# Designing a minibinder against Res1

The target is Res1, from Staphylococcaceae.

Target sequence: MYKMRKIGYARVAYPDQNLDTQLTKLLINGCDLVYSEQVNVYYKEQLELEHCLDELKTDDTLVIEKLKVLGFTPKKLIEFFESRILPYDIHLEVLNLGINTNTEEGQSFIEVFKKLSESVNILLKERTTNGLEAAKERGRYGGRPQLSEDKRKYIKQLYASRMYTPNEISKMVGISRTTVYRIVKK

Starting binder sequence: SEELRRRRAENYQRAADLLQQLRDLWDQYQRGEGLSDEEYEGRKNYIKAELLAAAAIERVLAEQEAAEAQ

Computed backbone of the complex, before any changes:
């Protein structure tokens, strides 16, 4: 006889693997199975997530600690729910939010999240456009600050480690994404 | 340290192996091949206990590595 299950998905990244938090919460919250994978900054495929999705059946619940575990942008997260979860009558439980999409509250959360994501995307596009116009007016569009050789070597080391994307390196070091690409591509 | 990173990697691999055992146990149980409900629950609970132990080990090792980085 088939039993409705909770199947957990964990996604860990070195050096903060978060394994203790995710596994503990998933197991305590009644997951019968757990799939785990490590973040790979060079490969976007999440093979263990696909294995997890292939295991899920009607009325099963996919359980994650928090939304960021999936590693999706807000847009992709909505697409994921609408393409891989909802059509198959699978439920999504997000432990840190205390929601499950098999409840009215969980469904309402998804609708609000979708509307907020669209509003935030509009605001972000407006900010990016204004920033480009301001940089263009200052005559600094496309320019880059002079960097020390030590800092350039550090940026190359971060990229070569396979732990960080150029965008993440940009935020960590406080320089433009374009400058990071220029440094790592030679 | 390199030893702490190695221990964390080994512990992660142990957790991954335990998770696979949990999936294999479910497959055996669902096929009705030699597992009573009581045997399935007992083995499942044992594997889950080992997974919780692995989580506790990760917490200790992560704290030790963080302390060394300071």
């Amino acid at each position: 006889m088939y039993k409705m299950r909770k199947i957990g998905y964990a996604r860990v990244a070195y050096p903060d693997q978060n394994l203790d938090t995710q596994l503990t919460k998933l197991l305590i919250n009644g997951c019968d199975l757990v799939y785990s994978e490590q973040v790979n900054v060079y490969y976007k495929e999440q093979l263990e997530l696909e294995h997890c999705l292939d295991e899920l059946k009607t009325d099963d619940t996919l359980v994650i600690e928090k939304l960021k575990v999936l590693g999706f942008t807000p847009k992709k997260l909505i697409e994921f729910f609408e393409s891989r979860i909802l059509p198959y009558d699978i439920h999504l439980e997000v432990l840190n939010l205390g929601i499950n999409t098999n409840t009215e509250e969980g469904q309402s959360f998804i609708e609000v999240f979708k509307k907020l994501s669209e509003s935030v995307n509009i605001l972000l596009k407006e900010r990016t456009t204004n920033g480009l116009e301001a940089a263009k007016e200052r005559g600094r569009y496309g320019g880059r600050p002079q960097l020390s050789e030590d800092k350039r070597k550090y940026i190359k080391q971060l990229y070569a480690s396979r732990m960080y994307t150029p965008n993440e390196i940009s935020k960590m070091v406080g320089i433009s994404r374009t400058t990071v690409y220029r440094i790592v591509k030679k | 340290s390199e030893e702490l990173r190695r221990r964390r990697a080994e512990n992660y691999q142990r957790a991954a192996d335990l998770l696979q055992q949990l999936r294999d146990l479910w497959d055996q149980y669902q096929r009705g091949e030699g597992l009573s409900d009581e045997e399935y629950e007992g083995r499942k609970n044992y594997i889950k206990a080992e997974l919780l132990a692995a989580a506790a080990i990760e917490r200790v090792l992560a704290e030790q590595e963080a302390a060394e980085a300071q």

Every structure and outcome here is a computed prediction, and none comes from an experiment.

## The nonpolar patch and the neighboring strands

The first variant changes binder Leu51 to Met, and predicted affinity decreases sharply. Leu51, on the second helix, rests against target Leu23 and Leu27. With Met, the binder has no reliable modelled placement. Both side chains are hydrophobic, so the old contacts offer little explanation.

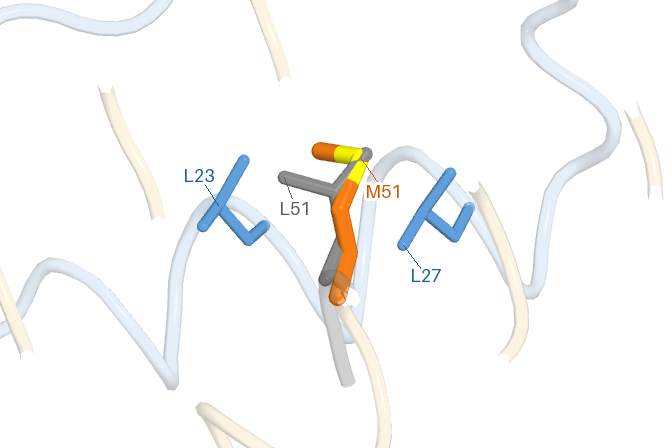
Binder Leu51 to Met beside target Leu23 and Leu27, with the old side chain gray, the new one orange and target residues blue. These views use one predicted model apiece and draw its polar contacts as dashes; a bond that most other predictions lack is treated as absent in the text.

Mutating Tyr12 to Phe and Leu22 to His, both on the binder's first helix, is predicted to be strongly deleterious. Tyr12 lies against target Val12 and Gln38 and hydrogen bonds to Ser36, while Leu22 only grazes target Asp32 and Leu33. Phe lacks the hydroxyl for that bond and His is more polar than Leu, so either could explain why the docking becomes uncertain.

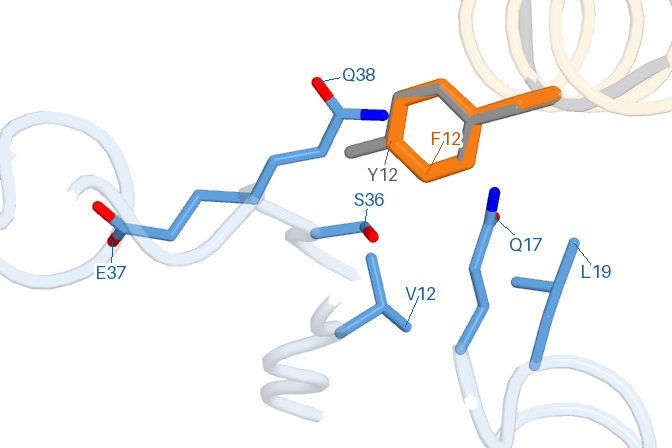
Binder Tyr12 to Phe, overlaid on the earlier pose near target Val12, Ser36 and Gln38.

Binder Arg23 to Trp with Glu65 to Ile is expected to reduce affinity greatly, leaving no dependable pose. Arg23 lies along target Leu33 and Tyr35 and hydrogen bonds to the backbone of Val34, a reach that rigid Trp may not reproduce. Glu65 has no stable contact, making position 23 the likelier cause.

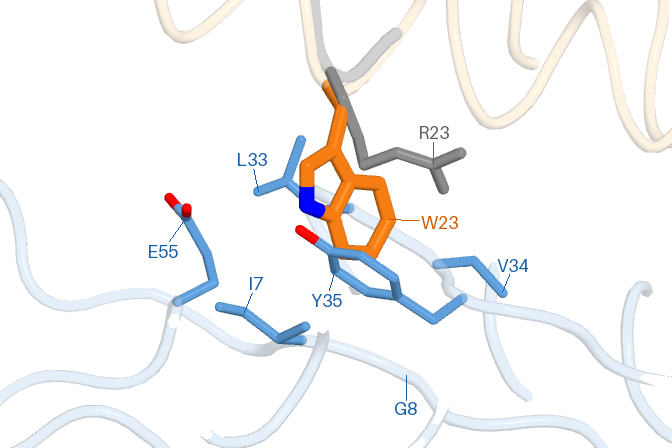
Binder Arg23 to Trp, overlaid on the earlier pose near target Leu33, Val34 and Tyr35.

Changing binder Arg5 to Trp and Leu19 to Met is predicted to be beneficial, and this variant becomes the incumbent. Arg5 only brushes target Tyr14, and Trp finds no lasting partner. Leu19 touches target Val34, whereas the longer, more flexible Met also reaches Leu23 and Ser36. That broader fit may outweigh losses nearby: binder Tyr12 lets go of target Ser36 and Gln38, and binder Arg23 leaves target Leu33.

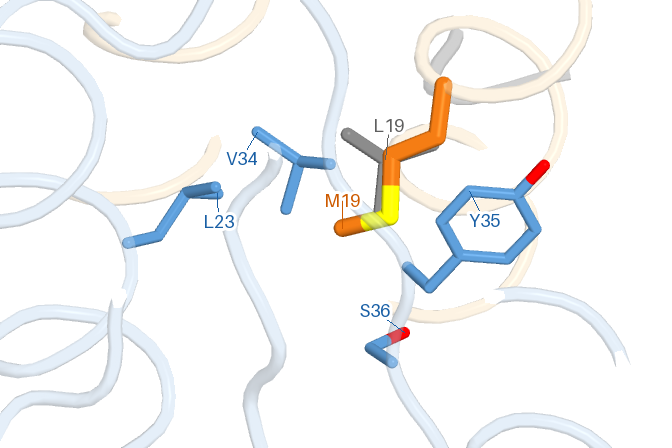
Binder Leu19 to Met among target Leu23, Val34, Tyr35 and Ser36.

With binder Ala16 to Arg, predicted affinity increases, and the mutation is carried forward. Ala makes no consistent contact, while Arg just reaches target Ser36. Meanwhile, binder Tyr12 slips off target Val12. These contacts do not account for the gain.

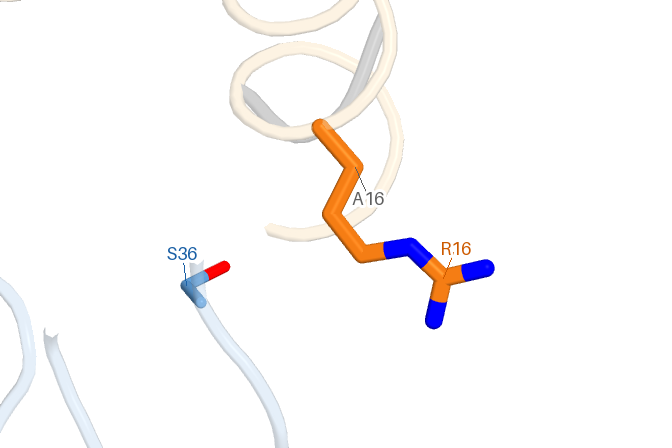
Binder Ala16 to Arg beside target Ser36.

## The charged edges

Binder Glu41 to Arg with Glu58 to Val is predicted to be roughly neutral, so the incumbent stays. The charge reversal removes a salt bridge to target Lys3, and position 58 trades target Asp20 for Asp16 as the pose shifts. Binder Trp5 gains target Tyr14 and Asp150, and binder Arg16 pairs with target Glu48. In exchange, binder Leu22, Lys48 and Ala55 lose contacts with target Leu33, Cys31 and Leu23, respectively. Gains and losses may simply cancel.

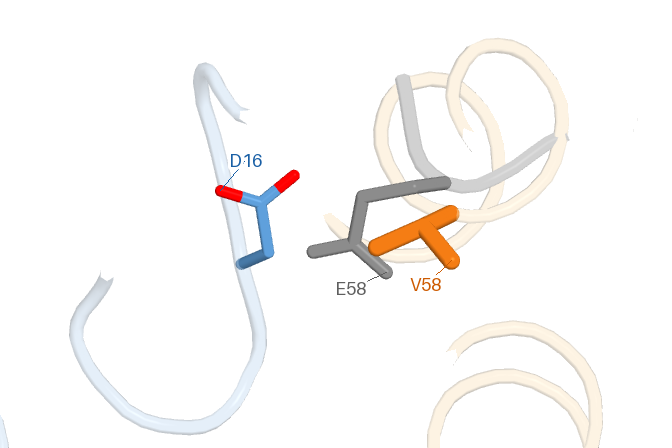
Binder Glu58 to Val near target Asp16, with the old binder overlaid on the new pose.

The pairing of binder Trp26 to Arg and Gln30 to Glu is predicted to be harmful. Trp26, on the first helix, leans on target Tyr2 and Arg5. Its replacement touches target Leu33 and forms a salt bridge with Glu55, but sits near the like charge of target Arg5. Position 30 goes from skimming target Lys57 to pairing with that same arginine, and binder Lys48 pairs with target Asp32. The new salt bridges apparently cannot repay the lost aromatic surface and added repulsion.

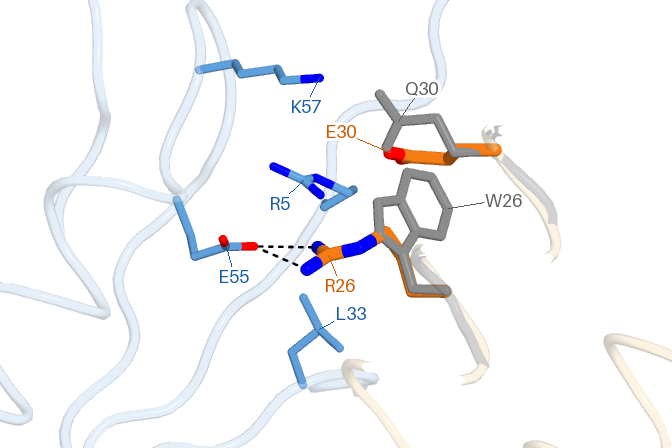
Binder Trp26 to Arg and Gln30 to Glu near target Arg5, Leu33, Glu55 and Lys57, with the old binder overlaid on the new pose.

When binder Trp26 to Arg comes with Leu22 to Lys, predicted affinity decreases steeply and the complex is poorly defined. In the incumbent, Leu22 covers target Leu33 beside the Trp26 contact with target Tyr2 and Arg5. Replacing both hydrophobic side chains with positive ones near a target arginine plausibly removes packing and adds repulsion.

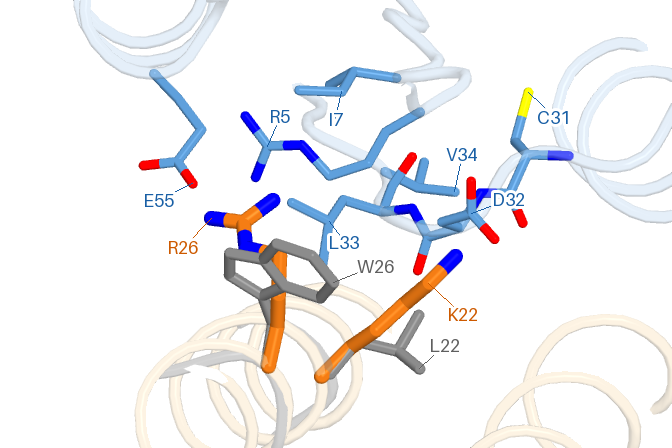
Binder Trp26 to Arg and Leu22 to Lys, overlaid on the earlier pose near target Arg5, Asp32 and Leu33.

## The Tyr14 loop and the Asp20 helix

A variant combining binder Trp5 to Arg, Glu50 to Gln and Leu51 to Met is expected to enhance affinity, and it takes over as the incumbent. Where Trp5 has no firm contact, the restored Arg lies against target Tyr14 and hydrogen bonds to it. Binder Arg8 also engages target Tyr14 and the Pro15 backbone, and binder Tyr12 regains target Val12. Position 50 has no steady partner before or after.

Met51 keeps target Leu23 and Leu27 and adds Val34, while binder Met19 withdraws from Leu23. Leu51 to Met alone was strongly unfavorable in the starting design, so its effect seems to depend on the surrounding residues.

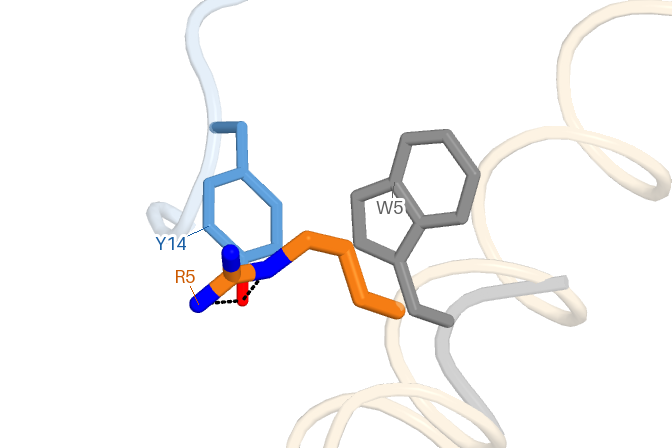
Binder Trp5 to Arg beside target Tyr14.

Together, binder Lys44 to Arg, Ala55 to Gly and Arg59 to Val are predicted to be highly deleterious, with no convincing placement. Lys44 pairs with target Asp32 despite the nearby positive Lys3, and Arg preserves that charge. Ala55 nestles against target Asp20 and Leu23, and Arg59 forms a salt bridge with Asp20. Gly removes a methyl group and tends to loosen helices, while Val cannot pair with an acid, so these two are the stronger suspects.

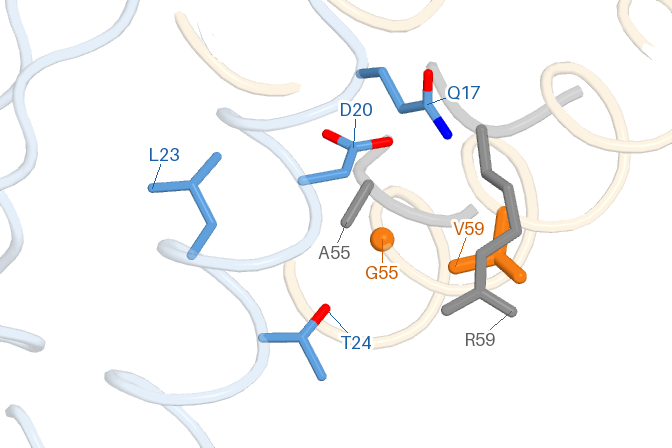
Binder Ala55 to Gly and Arg59 to Val near target Asp20, Leu23 and Thr24.

Predicted affinity decreases greatly with binder Met51 to Gly and Leu52 to Ile, and the binding mode becomes unclear. Met51 spans target Leu23, Leu27 and Val34, with Leu52 alongside on target Thr24 and Leu27. Gly probably leaves a hole in this nonpolar cluster, and Ile, which branches near the backbone, may fit less well than Leu.

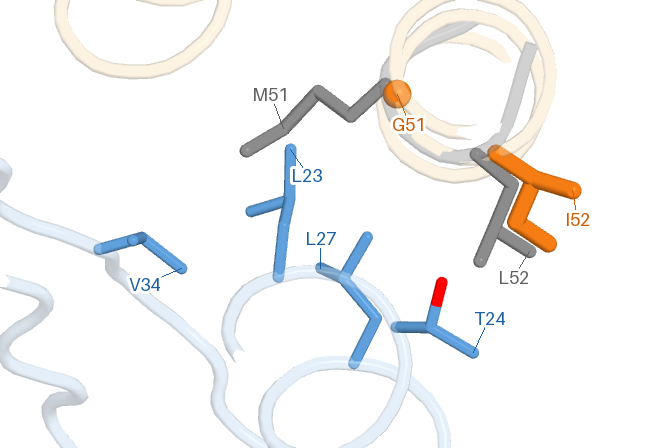
Binder Met51 to Gly and Leu52 to Ile, overlaid on the earlier pose near target Leu23, Thr24, Leu27 and Val34.

Binder Glu41 to Lys plus Ala62 to Glu is predicted to be very harmful, and no trustworthy pose emerges. Lys puts a positive charge where Glu41 paired with target Lys3. Ala62 sits against target Gln17, where Glu adds bulk and negative charge near target Asp20. Since a positive residue at 41 was tolerated in an earlier variant, position 62 may matter considerably.

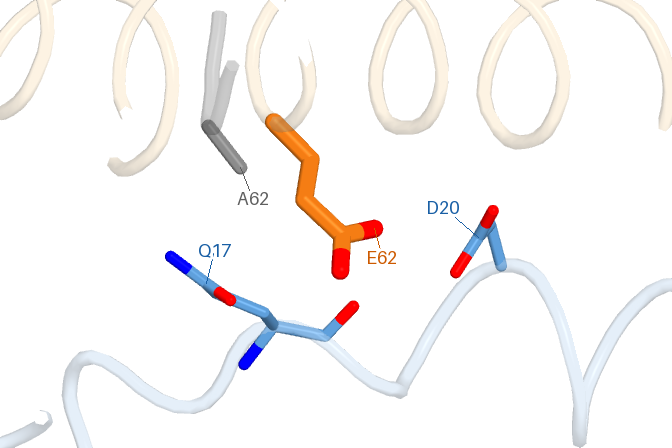
Binder Ala62 to Glu near target Gln17 and Asp20.

## The Val34 strand, Tyr14 and Lys3

Binder Met19 to Tyr is expected to reduce affinity severely. Met19 lies along target Val34, Tyr35 and Ser36, whereas the Tyr variant cannot be placed with confidence. A site that accepts Leu and Met may be too tight for a rigid ring with a polar tip.

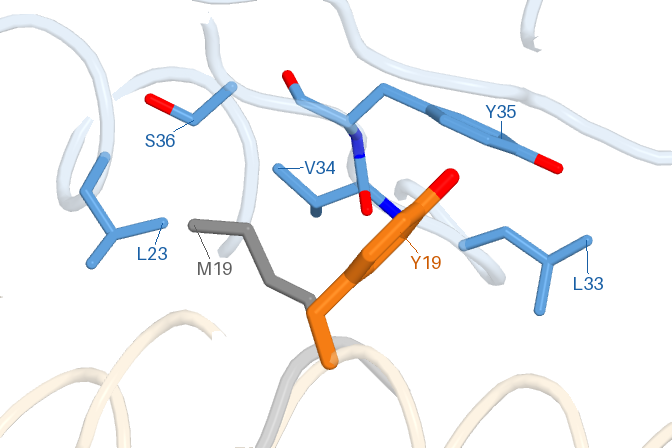
Binder Met19 to Tyr, overlaid on the earlier pose near target Leu23, Val34, Tyr35 and Ser36.

On its own, binder Arg5 to Trp is predicted to be deleterious. Trp still touches target Tyr14 and adds Tyr154, but loses the hydrogen bond to Tyr14, which appears to be worth more. This hints that Met19 drove the earlier gain when it arrived with Trp5, although the background differs.

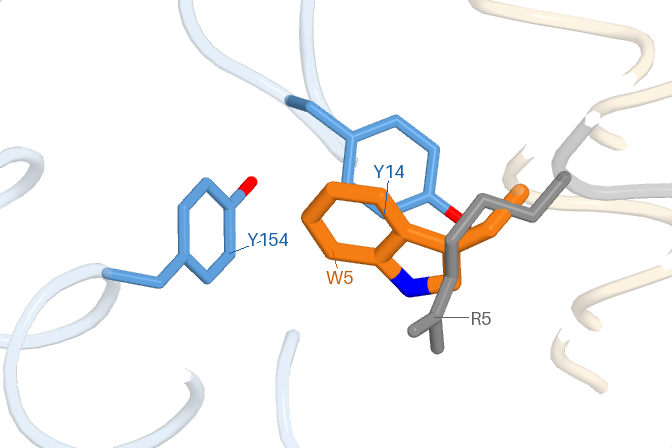
Binder Arg5 to Trp beside target Tyr14 and Tyr154.

For binder Glu41 to Asp with Glu63 to Met, predicted affinity decreases. Asp keeps the charge but loses the salt bridge to target Lys3, probably because it is shorter. Glu63 has only a glancing contact with target Gln17, and Met finds no stable one. The hydrogen bond from binder Arg5 to target Tyr14 also disappears, so the cause is not isolated.

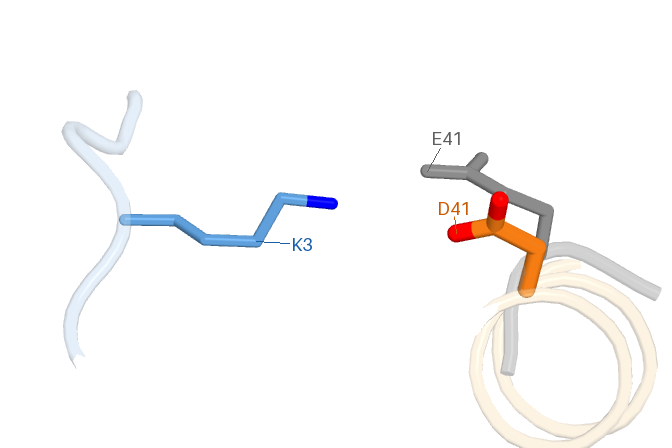
Binder Glu41 to Asp near target Lys3.

## What Res1 wants from a binder

The best design carries Ala16 to Arg, Leu19 to Met, Glu50 to Gln and Leu51 to Met. Its modelled interface is confident, and its predicted affinity is far higher than the starting design's.

Final binder sequence: SEELRRRRAENYQRARDLMQQLRDLWDQYQRGEGLSDEEYEGRKNYIKAQMLAAAAIERVLAEQEAAEAQ

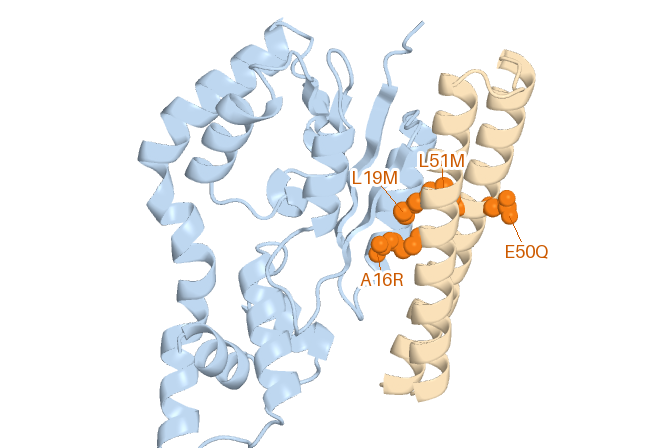
The final complex, with the target pale blue, the binder pale orange and side chains that differ from the start shown as orange spheres.

The predictions favor a nonpolar center over target Leu23, Leu27, Leu33 and Val34, supplied by binder Met19, Leu22, Met51 and Leu52. Beside it, binder Trp26 provides a broad ring against target Lys3 and Arg5, and small alanines at binder positions 55 and 62 fit against the target helix.

Around that center, they favor polar side chains with enough reach. Binder Arg5 and Arg8 hydrogen bond to the target's Tyr14 loop, Tyr12 to target Ser36, and Arg23 to the target Val34 backbone. In the final model, binder Arg16, Glu41, Lys44 and Arg59 form salt bridges with target Glu48, Lys3, Asp32 and Asp20, respectively.

The clearest substitutions to avoid in this design are Tyr at binder position 19 and Trp at 5. Evidence from combined mutations also argues against positive charge at 22 and 26, Gly at 51 or 55, and Glu at 62. Even a conservative swap needs checking in context, as the two outcomes involving Met51 show.